# A minibinder against a folate-pathway kinase, edit by edit

We start with an 87-residue helical minibinder that lays its second helix across the target and reaches a neighbouring patch with its third helix and tail. The target is 2-amino-4-hydroxy-6-hydroxymethyldihydropteridine diphosphokinase from Peptococcaceae. Every structure and outcome here is a computer prediction, with nothing measured.

Target sequence: MHANSAYLSLGSNLGDKEAYLKKALVYLDEVPEIRVAQKSSLYQTDPVGYTEQDFFLNAVVRVETTLNPDELLKNTQEIENRLGRKRTIHWGPRTMDIDILLFNEEKVSKPDLVIPHAEMLHRRFVLVPLAELDRQILIPGFGQAGKALEDCPDGERVFLVKTAEQW

Starting binder: MGVFDRVMARIRELEAELERRERAVLARHRRSGTEGSPAGRRARAYFRAQKMRLAWKREQYESVYRQSVAEGKSPEEMDEIFARLRR

Predicted starting complex, target first:
Amino acid sequence: MHANSAYLSLGSNLGDKEAYLKKALVYLDEVPEIRVAQKSSLYQTDPVGYTEQDFFLNAVVRVETTLNPDELLKNTQEIENRLGRKRTIHWGPRTMDIDILLFNEEKVSKPDLVIPHAEMLHRRFVLVPLAELDRQILIPGFGQAGKALEDCPDGERVFLVKTAEQW
Amino acid sequence: MGVFDRVMARIRELEAELERRERAVLARHRRSGTEGSPAGRRARAYFRAQKMRLAWKREQYESVYRQSVAEGKSPEEMDEIFARLRR
């Protein structure tokens, strides 16, 4: 059985953000066809401009899966809904985002699913943790993640808050 | 104006800013006689890479747009698609 390798960006800016990210990993691993194989350190990303928003915690994970891209998306969306639904009931709008960054070396351009993620080359909060996992990851149509990070335009501040082992 | 049009307008603004910055930086290197230096070459490579990033992003959005039109998405569906894509 062939396993696929996919990279997911996780982000939360509401409530107990680390707990949300941890729960997302638990839910991903509970799917029989998905295994969380690697996780990055946990990073803080400060909001740009508007001071009433809370900061984000961000991480990137690699999953191994027998699912195809559409099936993986369905599962990540279900997980987003499970986490947002709980918070919407008691604590305001949900901000748990799970974005598919890469799936093998494939390109997908569908209304509901774009791989590689269209914004990733301009997001330090994606590229920092992605390159942490492996600087040689190929971003289709561009090059390696390490190079993408080195030349990424200056932008939001991204800080390590916990190593991969600490969260 | 729809979300796709706003995204594309922003990309065009960034491309124009990048071209202006490139021209200014390279002109400074010409005036200083440093076009062939390591710093001059790094500046060229930097701007080439930034232009590639914007072109890469533009193509991702345009590709999704073409597919969405081909699938008959309504204006409201198009806004949802592109809002989710850029979140």

On the binder's second helix, Arg53 and Trp56 lie against target Leu121 and Phe142, while Lys57 and Tyr61 engage target Glu119. The binder's third helix covers target Pro111 and Val114, and its terminal Arg87 pairs with target Glu80, Asp97 and Asp99. Each step edits the current lead, meaning the best binder so far, and is compared with it.

## Arg53 to Gln, Leu85 to Phe, Arg87 to Lys

Swap in these edits and the binder ends up much weaker in the prediction. Gln53 lacks arginine's hydrogen bonds to the target backbone, Phe85 loses target Ala118, and Lys87 keeps its salt bridge only to target Asp99. Any of these losses could contribute.

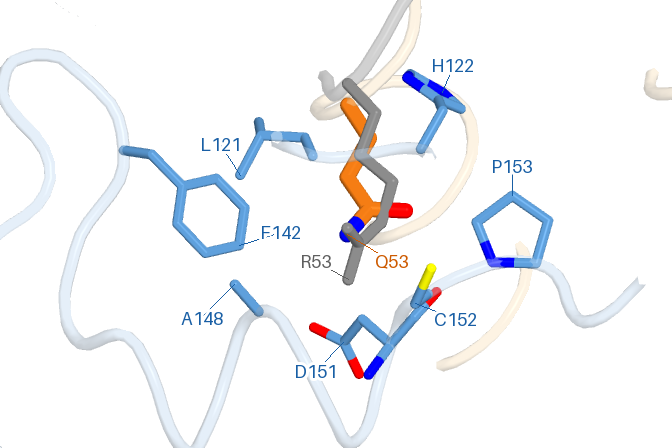
Arg53 to Gln near target Leu121, Phe142 and Asp151, with the old side chain gray, the new one orange and target residues blue. Dashes in these pictures mark polar contacts in a single prediction; the text goes by what most predictions agree on, which may be fewer bonds.

## Gln50 to Leu, Arg53 to Asn, Arg87 to Ala

Carrying these edits, the binder is predicted to form a far weaker interaction. The variant cannot be placed reliably, so its contacts are unknown. Chemically, alanine cannot replace Arg87's salt bridges, and Asn53 has much less reach than arginine.

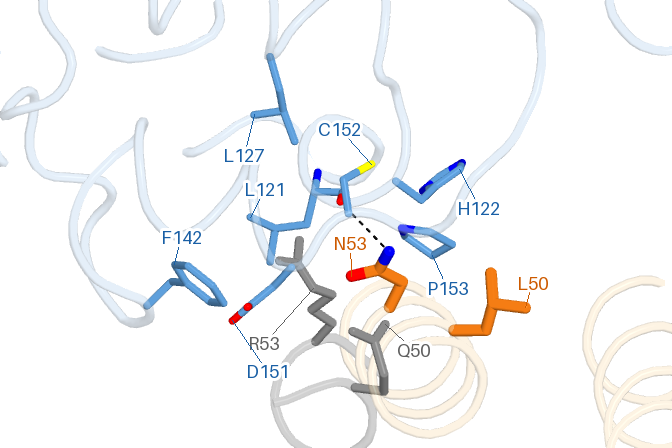
Arg53 to Asn and Gln50 to Leu near target His122, Asp151 and Pro153.

## Arg53 to Tyr, Arg87 to His

With these edits, the complex is expected to form far less readily. Again the placement is uncertain. Histidine, shorter and mostly uncharged, is plausibly a poor partner for the target's acidic cluster.

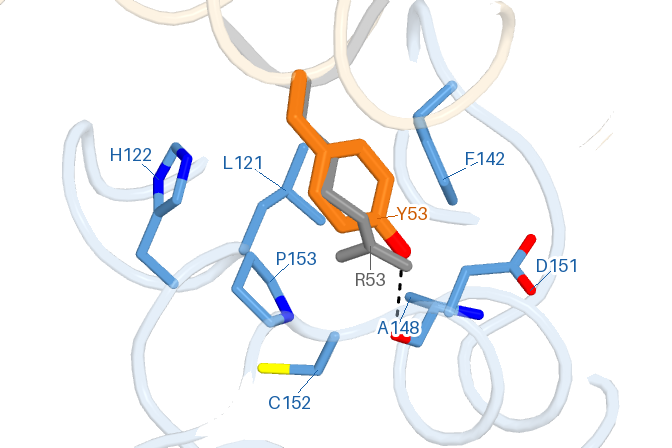
Arg53 to Tyr near target Leu121, His122 and Phe142.

## Gln50 to Ala, Glu71 to Asp, Lys73 to Arg

This variant is predicted to bind worse. Ala50 gives up a hydrogen bond to the backbone of target Asp151, and the shorter Asp71 only grazes target Pro111. Arg73 gains a salt bridge to target Asp112, apparently too little to compensate.

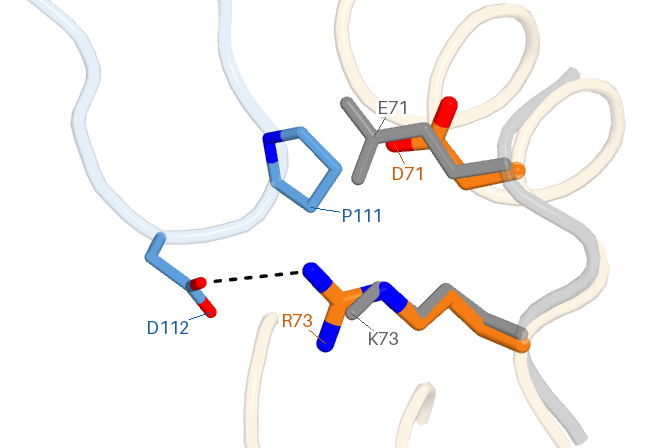
Lys73 to Arg and Glu71 to Asp beside target Pro111 and Asp112.

## Ile81 to Leu, Arg87 to Lys

Swap these in and we get a weaker binder, as modelled. Leu81 keeps target Pro111 and adds Asp112, while Lys87 loses target Glu80, Asp97 and Ile98. The tail is the likelier cause: arginine's broad guanidinium group can engage more partners than lysine's amine.

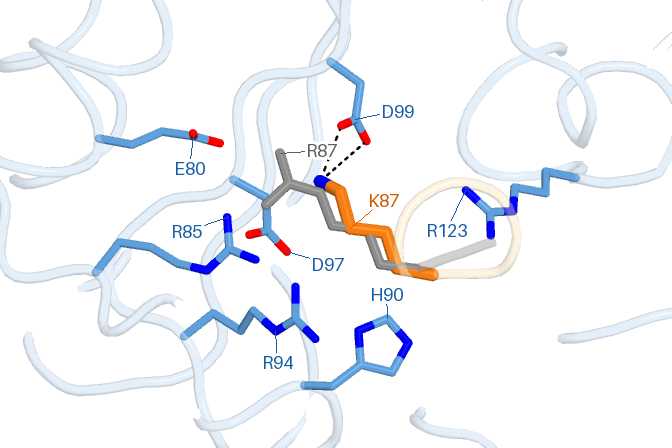
Arg87 to Lys among target Glu80, Asp97 and Asp99.

## Arg53 to His, Ser68 to Leu

Carrying this pair, the binder has a much weaker computed interaction. Leu68 meets target Pro111 more fully, but His53 no longer reaches target Ala148 or Asp151. Nearby, binder Trp56 and Gln60 lose hydrogen bonds to the target backbone, suggesting that the ring unsettles its neighbours.

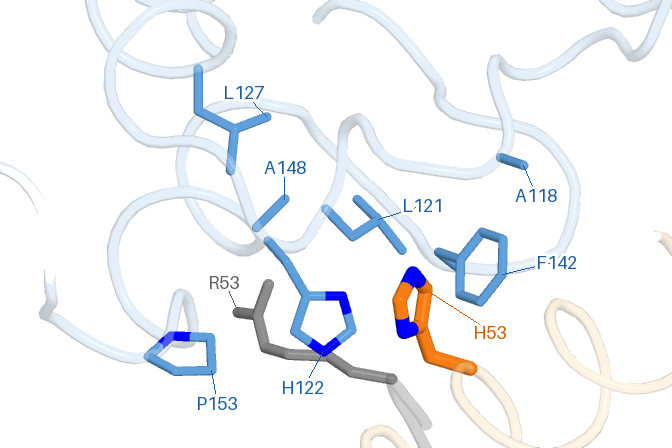
Arg53 to His near target Leu121, His122 and Phe142.

## Val64 to Ile, Leu85 to Phe

After these edits, the complex is predicted to form much less readily. Both residues still touch target Val114, and Phe85 adds target Glu119 and Arg123. Binder Lys57's neighbours Arg53 and Trp56 lose some contact, as does Arg86, but the contacts do not clearly explain so large a drop.

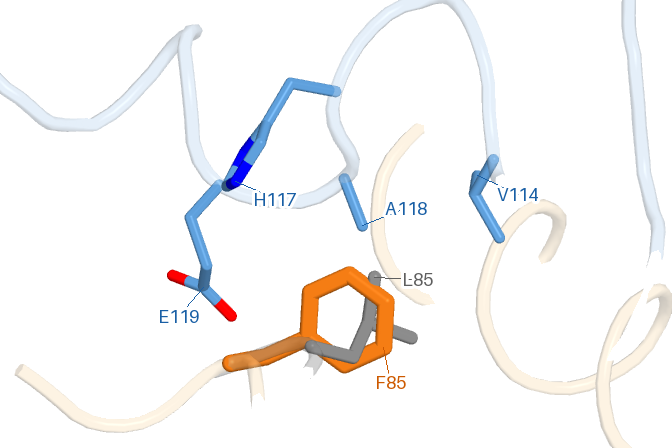
Leu85 to Phe beside target Val114, Ala118 and Glu119.

## Gln50 to Lys, Lys57 to Glu

This variant is expected to bind far worse, and it has no dependable placement. Lys57 formed a salt bridge with target Glu119, so reversing its charge plausibly turns attraction into repulsion, though Lys50 may also contribute.

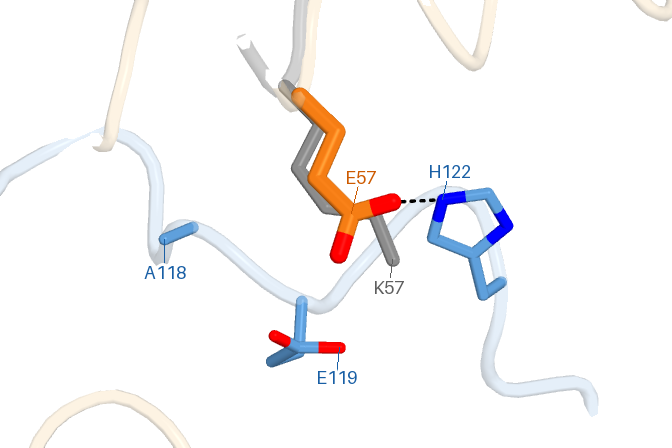
Lys57 to Glu near target Glu119 and His122.

## Arg53 to Ser, Lys57 to Leu, Gln67 to Glu

Swap in these three and the modelled binder ends up weaker. Little Ser53 merely brushes target His122, Leu57 lies against target Glu119 without a salt bridge, and Glu67 stays on target Pro111. Binder Trp56 also loses target Pro140 through Phe142, so this patch looks underfilled.

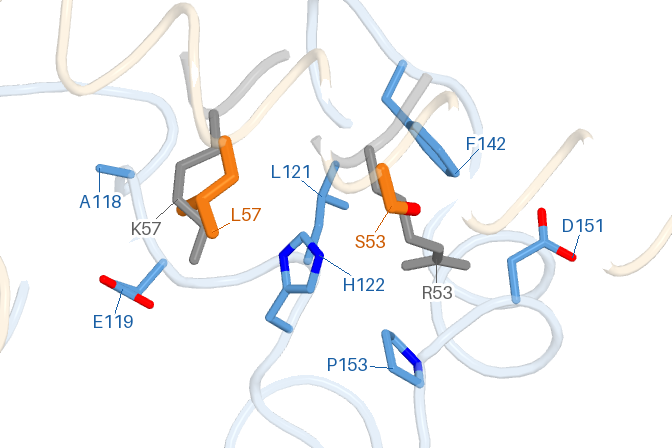
Arg53 to Ser and Lys57 to Leu near target Glu119, Leu121 and His122.

## Arg53 to Tyr, Lys57 to Asn, Ile81 to Phe

With these edits, the predicted interaction is far weaker. Tyr53 and Asn57 hydrogen-bond to the backbone of target Ala118, but give up target Phe142 and the Glu119 salt bridge, respectively. Phe81 spreads onto target Asp112 and Leu113, while binder Arg84 and Arg87 approach the like-charged target Arg85. The starting design is still the current lead.

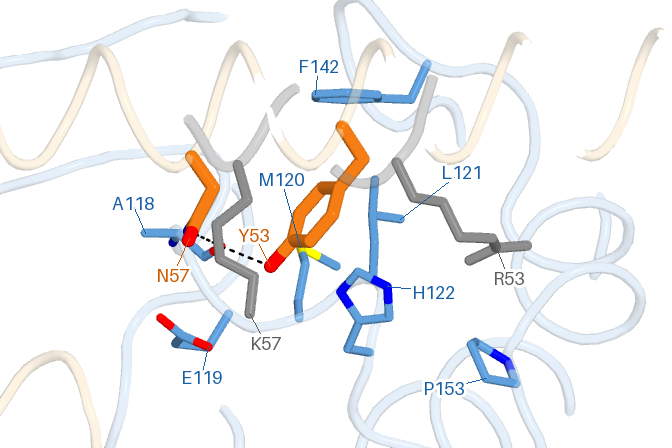
Arg53 to Tyr and Lys57 to Asn near target Ala118, Glu119 and His122.

## Ala45 to Arg, Arg53 to Met

If the binder takes these edits, its complex is predicted to form more readily, and both are carried forward. Position 45 has no steady target contact before or after. Met53 drops arginine's hydrogen bonds but lies against target Leu121, Phe142, Asp151 and Cys152. A long, flexible, nonpolar chain may suit this largely hydrophobic patch, although the edits are not tested separately.

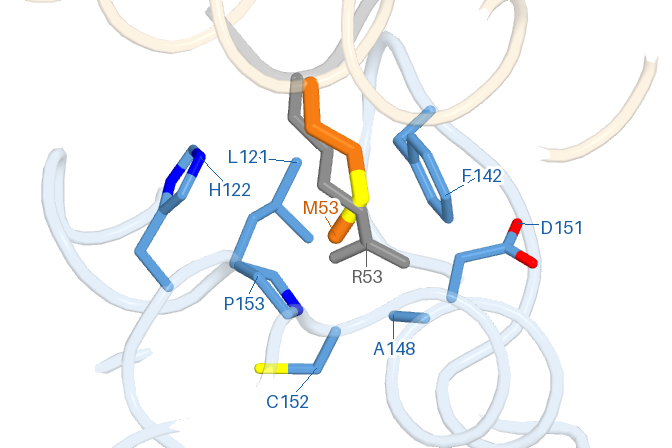
Arg53 to Met among target Leu121, Phe142, Asp151 and Cys152.

## Ala49 to Thr, Trp56 to Phe

This variant is computed to bind better, and it becomes the current lead. Thr49 keeps target Asp151 and adds Phe142. Phe56 loses tryptophan's hydrogen bond to target Pro140 but gains Ile139, and binder Met53 now reaches target Ala148. The smaller ring may let the helix settle more snugly.

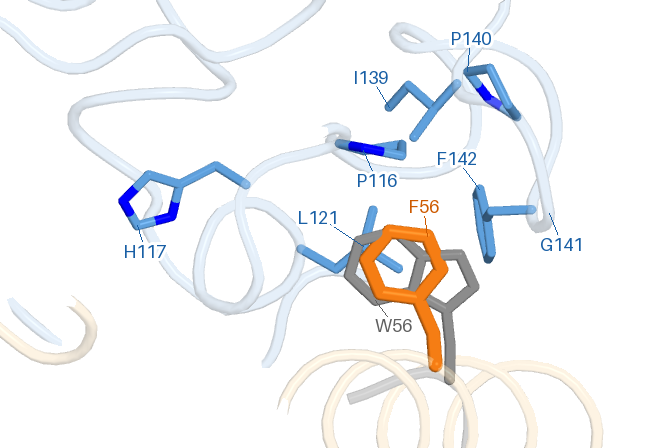
Trp56 to Phe among target Pro116, Leu121, Ile139 and Phe142.

## Leu54 to Ile, Phe56 to Asn, Arg84 to Met

Swap these in and the binder comes out much weaker in the prediction, with no trustworthy placement. Leu54 only skimmed target His122, and Arg84 paired with target Glu80. The chief suspect is Asn56, which puts a small polar group where a ring filled a hydrophobic patch.

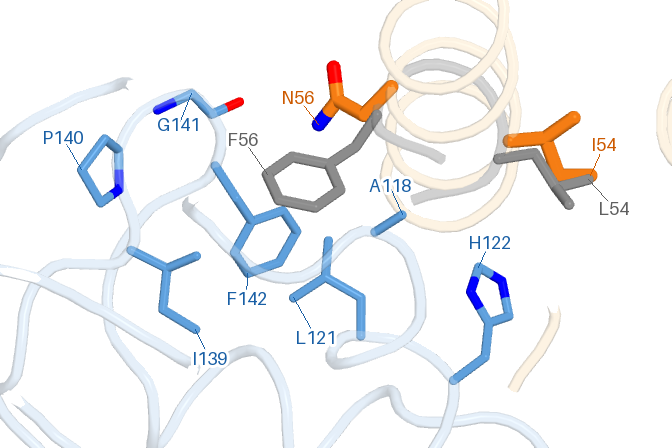
Phe56 to Asn and Leu54 to Ile, laid onto the earlier design's pose, near target Leu121, His122 and Phe142.

## Ser68 to Ala, Glu80 to Arg

Carrying these edits, the binder roughly matches the current lead's predicted interaction, so neither is kept. Ala68 touches target Pro111 as serine did, and binder position 80 has no steady target contact with either charge.

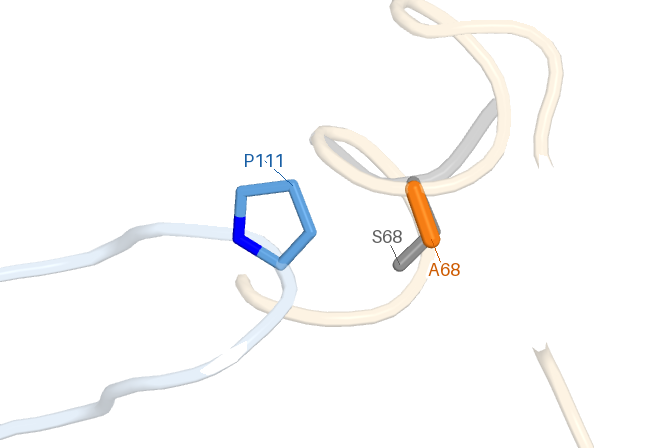
Ser68 to Ala beside target Pro111.

## Ile81 to Thr, Arg84 to Leu

With this pair, the complex is expected to form about as readily, and the current lead stays. Thr81 nearly leaves target Pro111, whose backbone gains a hydrogen bond from binder Lys73. Leu84 loses the salt bridge to target Glu80, which therefore seems dispensable.

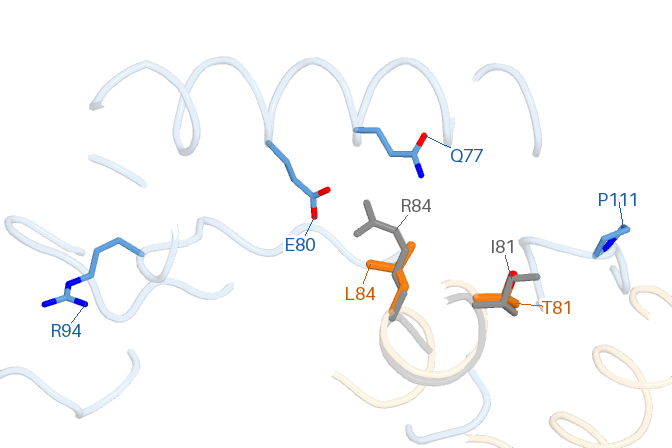
Arg84 to Leu and Ile81 to Thr near target Glu80 and Pro111.

## Ser63 to Gln, Arg87 to Trp

This variant is predicted to bind worse and is dropped. Gln63 preserves the hydrogen bond to target Ser109. Trp87 finds target His117, Phe125 and Val126 but forfeits the tail's salt bridges, which suggests that bulk cannot replace charge here.

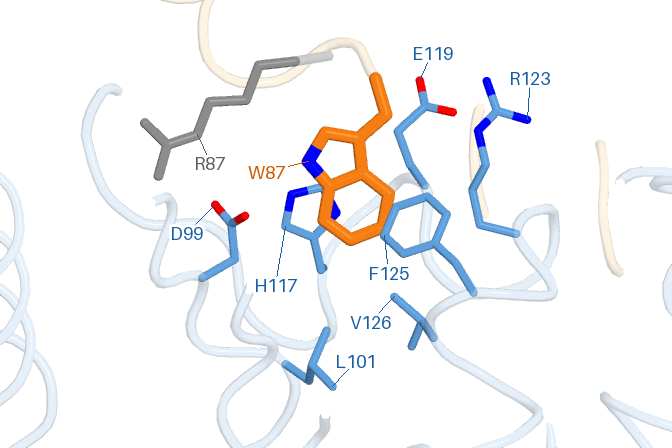
Arg87 to Trp near target Asp99, His117, Phe125 and Val126.

## Gln50 to Asn, Leu85 to Met, Arg86 to Lys

Swap in these edits and the binder ends up stronger in the prediction, so all three stay. Asn50 keeps the hydrogen bond to target Asp151's backbone and adds Pro153. Met85 retains target Val114 but loses Ala118, and Lys86 preserves a backbone hydrogen bond to target Arg123. Binder Arg45 now pairs with target Asp151, which may help, though no single edit can claim the gain.

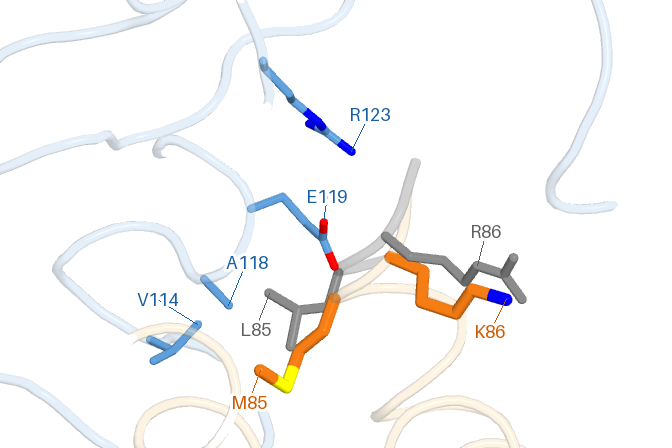
Leu85 to Met and Arg86 to Lys near target Val114, Ala118 and Arg123.

## What this target wants

That variant is the best overall, confidently placed and predicted to bind far better than the start. It carries Arg45, Thr49, Asn50, Met53, Phe56, Met85 and Lys86.

Final binder: MGVFDRVMARIRELEAELERRERAVLARHRRSGTEGSPAGRRARRYFRTNKMMLAFKREQYESVYRQSVAEGKSPEEMDEIFARMKR

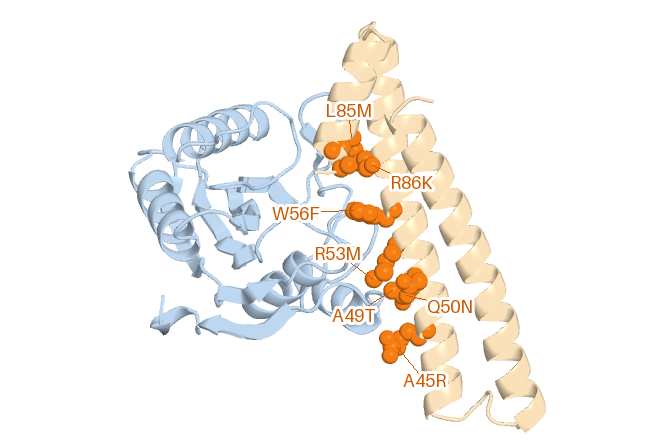
The final complex, with the target pale blue, the binder pale orange and side chains that differ from the start as orange spheres.

The predictions favor a nonpolar centre, with binder Met53 and Phe56 against target Leu121 and Phe142. Around it they favor polar partners: binder Arg45, Thr49 and Asn50 for target Asp151, and binder Lys57 and Tyr61 for target Glu119. At the tail, they favor Arg87 for the target's acidic cluster. Binder positions 68, 80, 81 and 84 look more forgiving.

Bearing in mind that edits always come in groups, the predictions argue against rings or shorter polar residues at binder position 53, a small polar residue at 56, phenylalanine at 85, and replacing Lys57 or Arg87.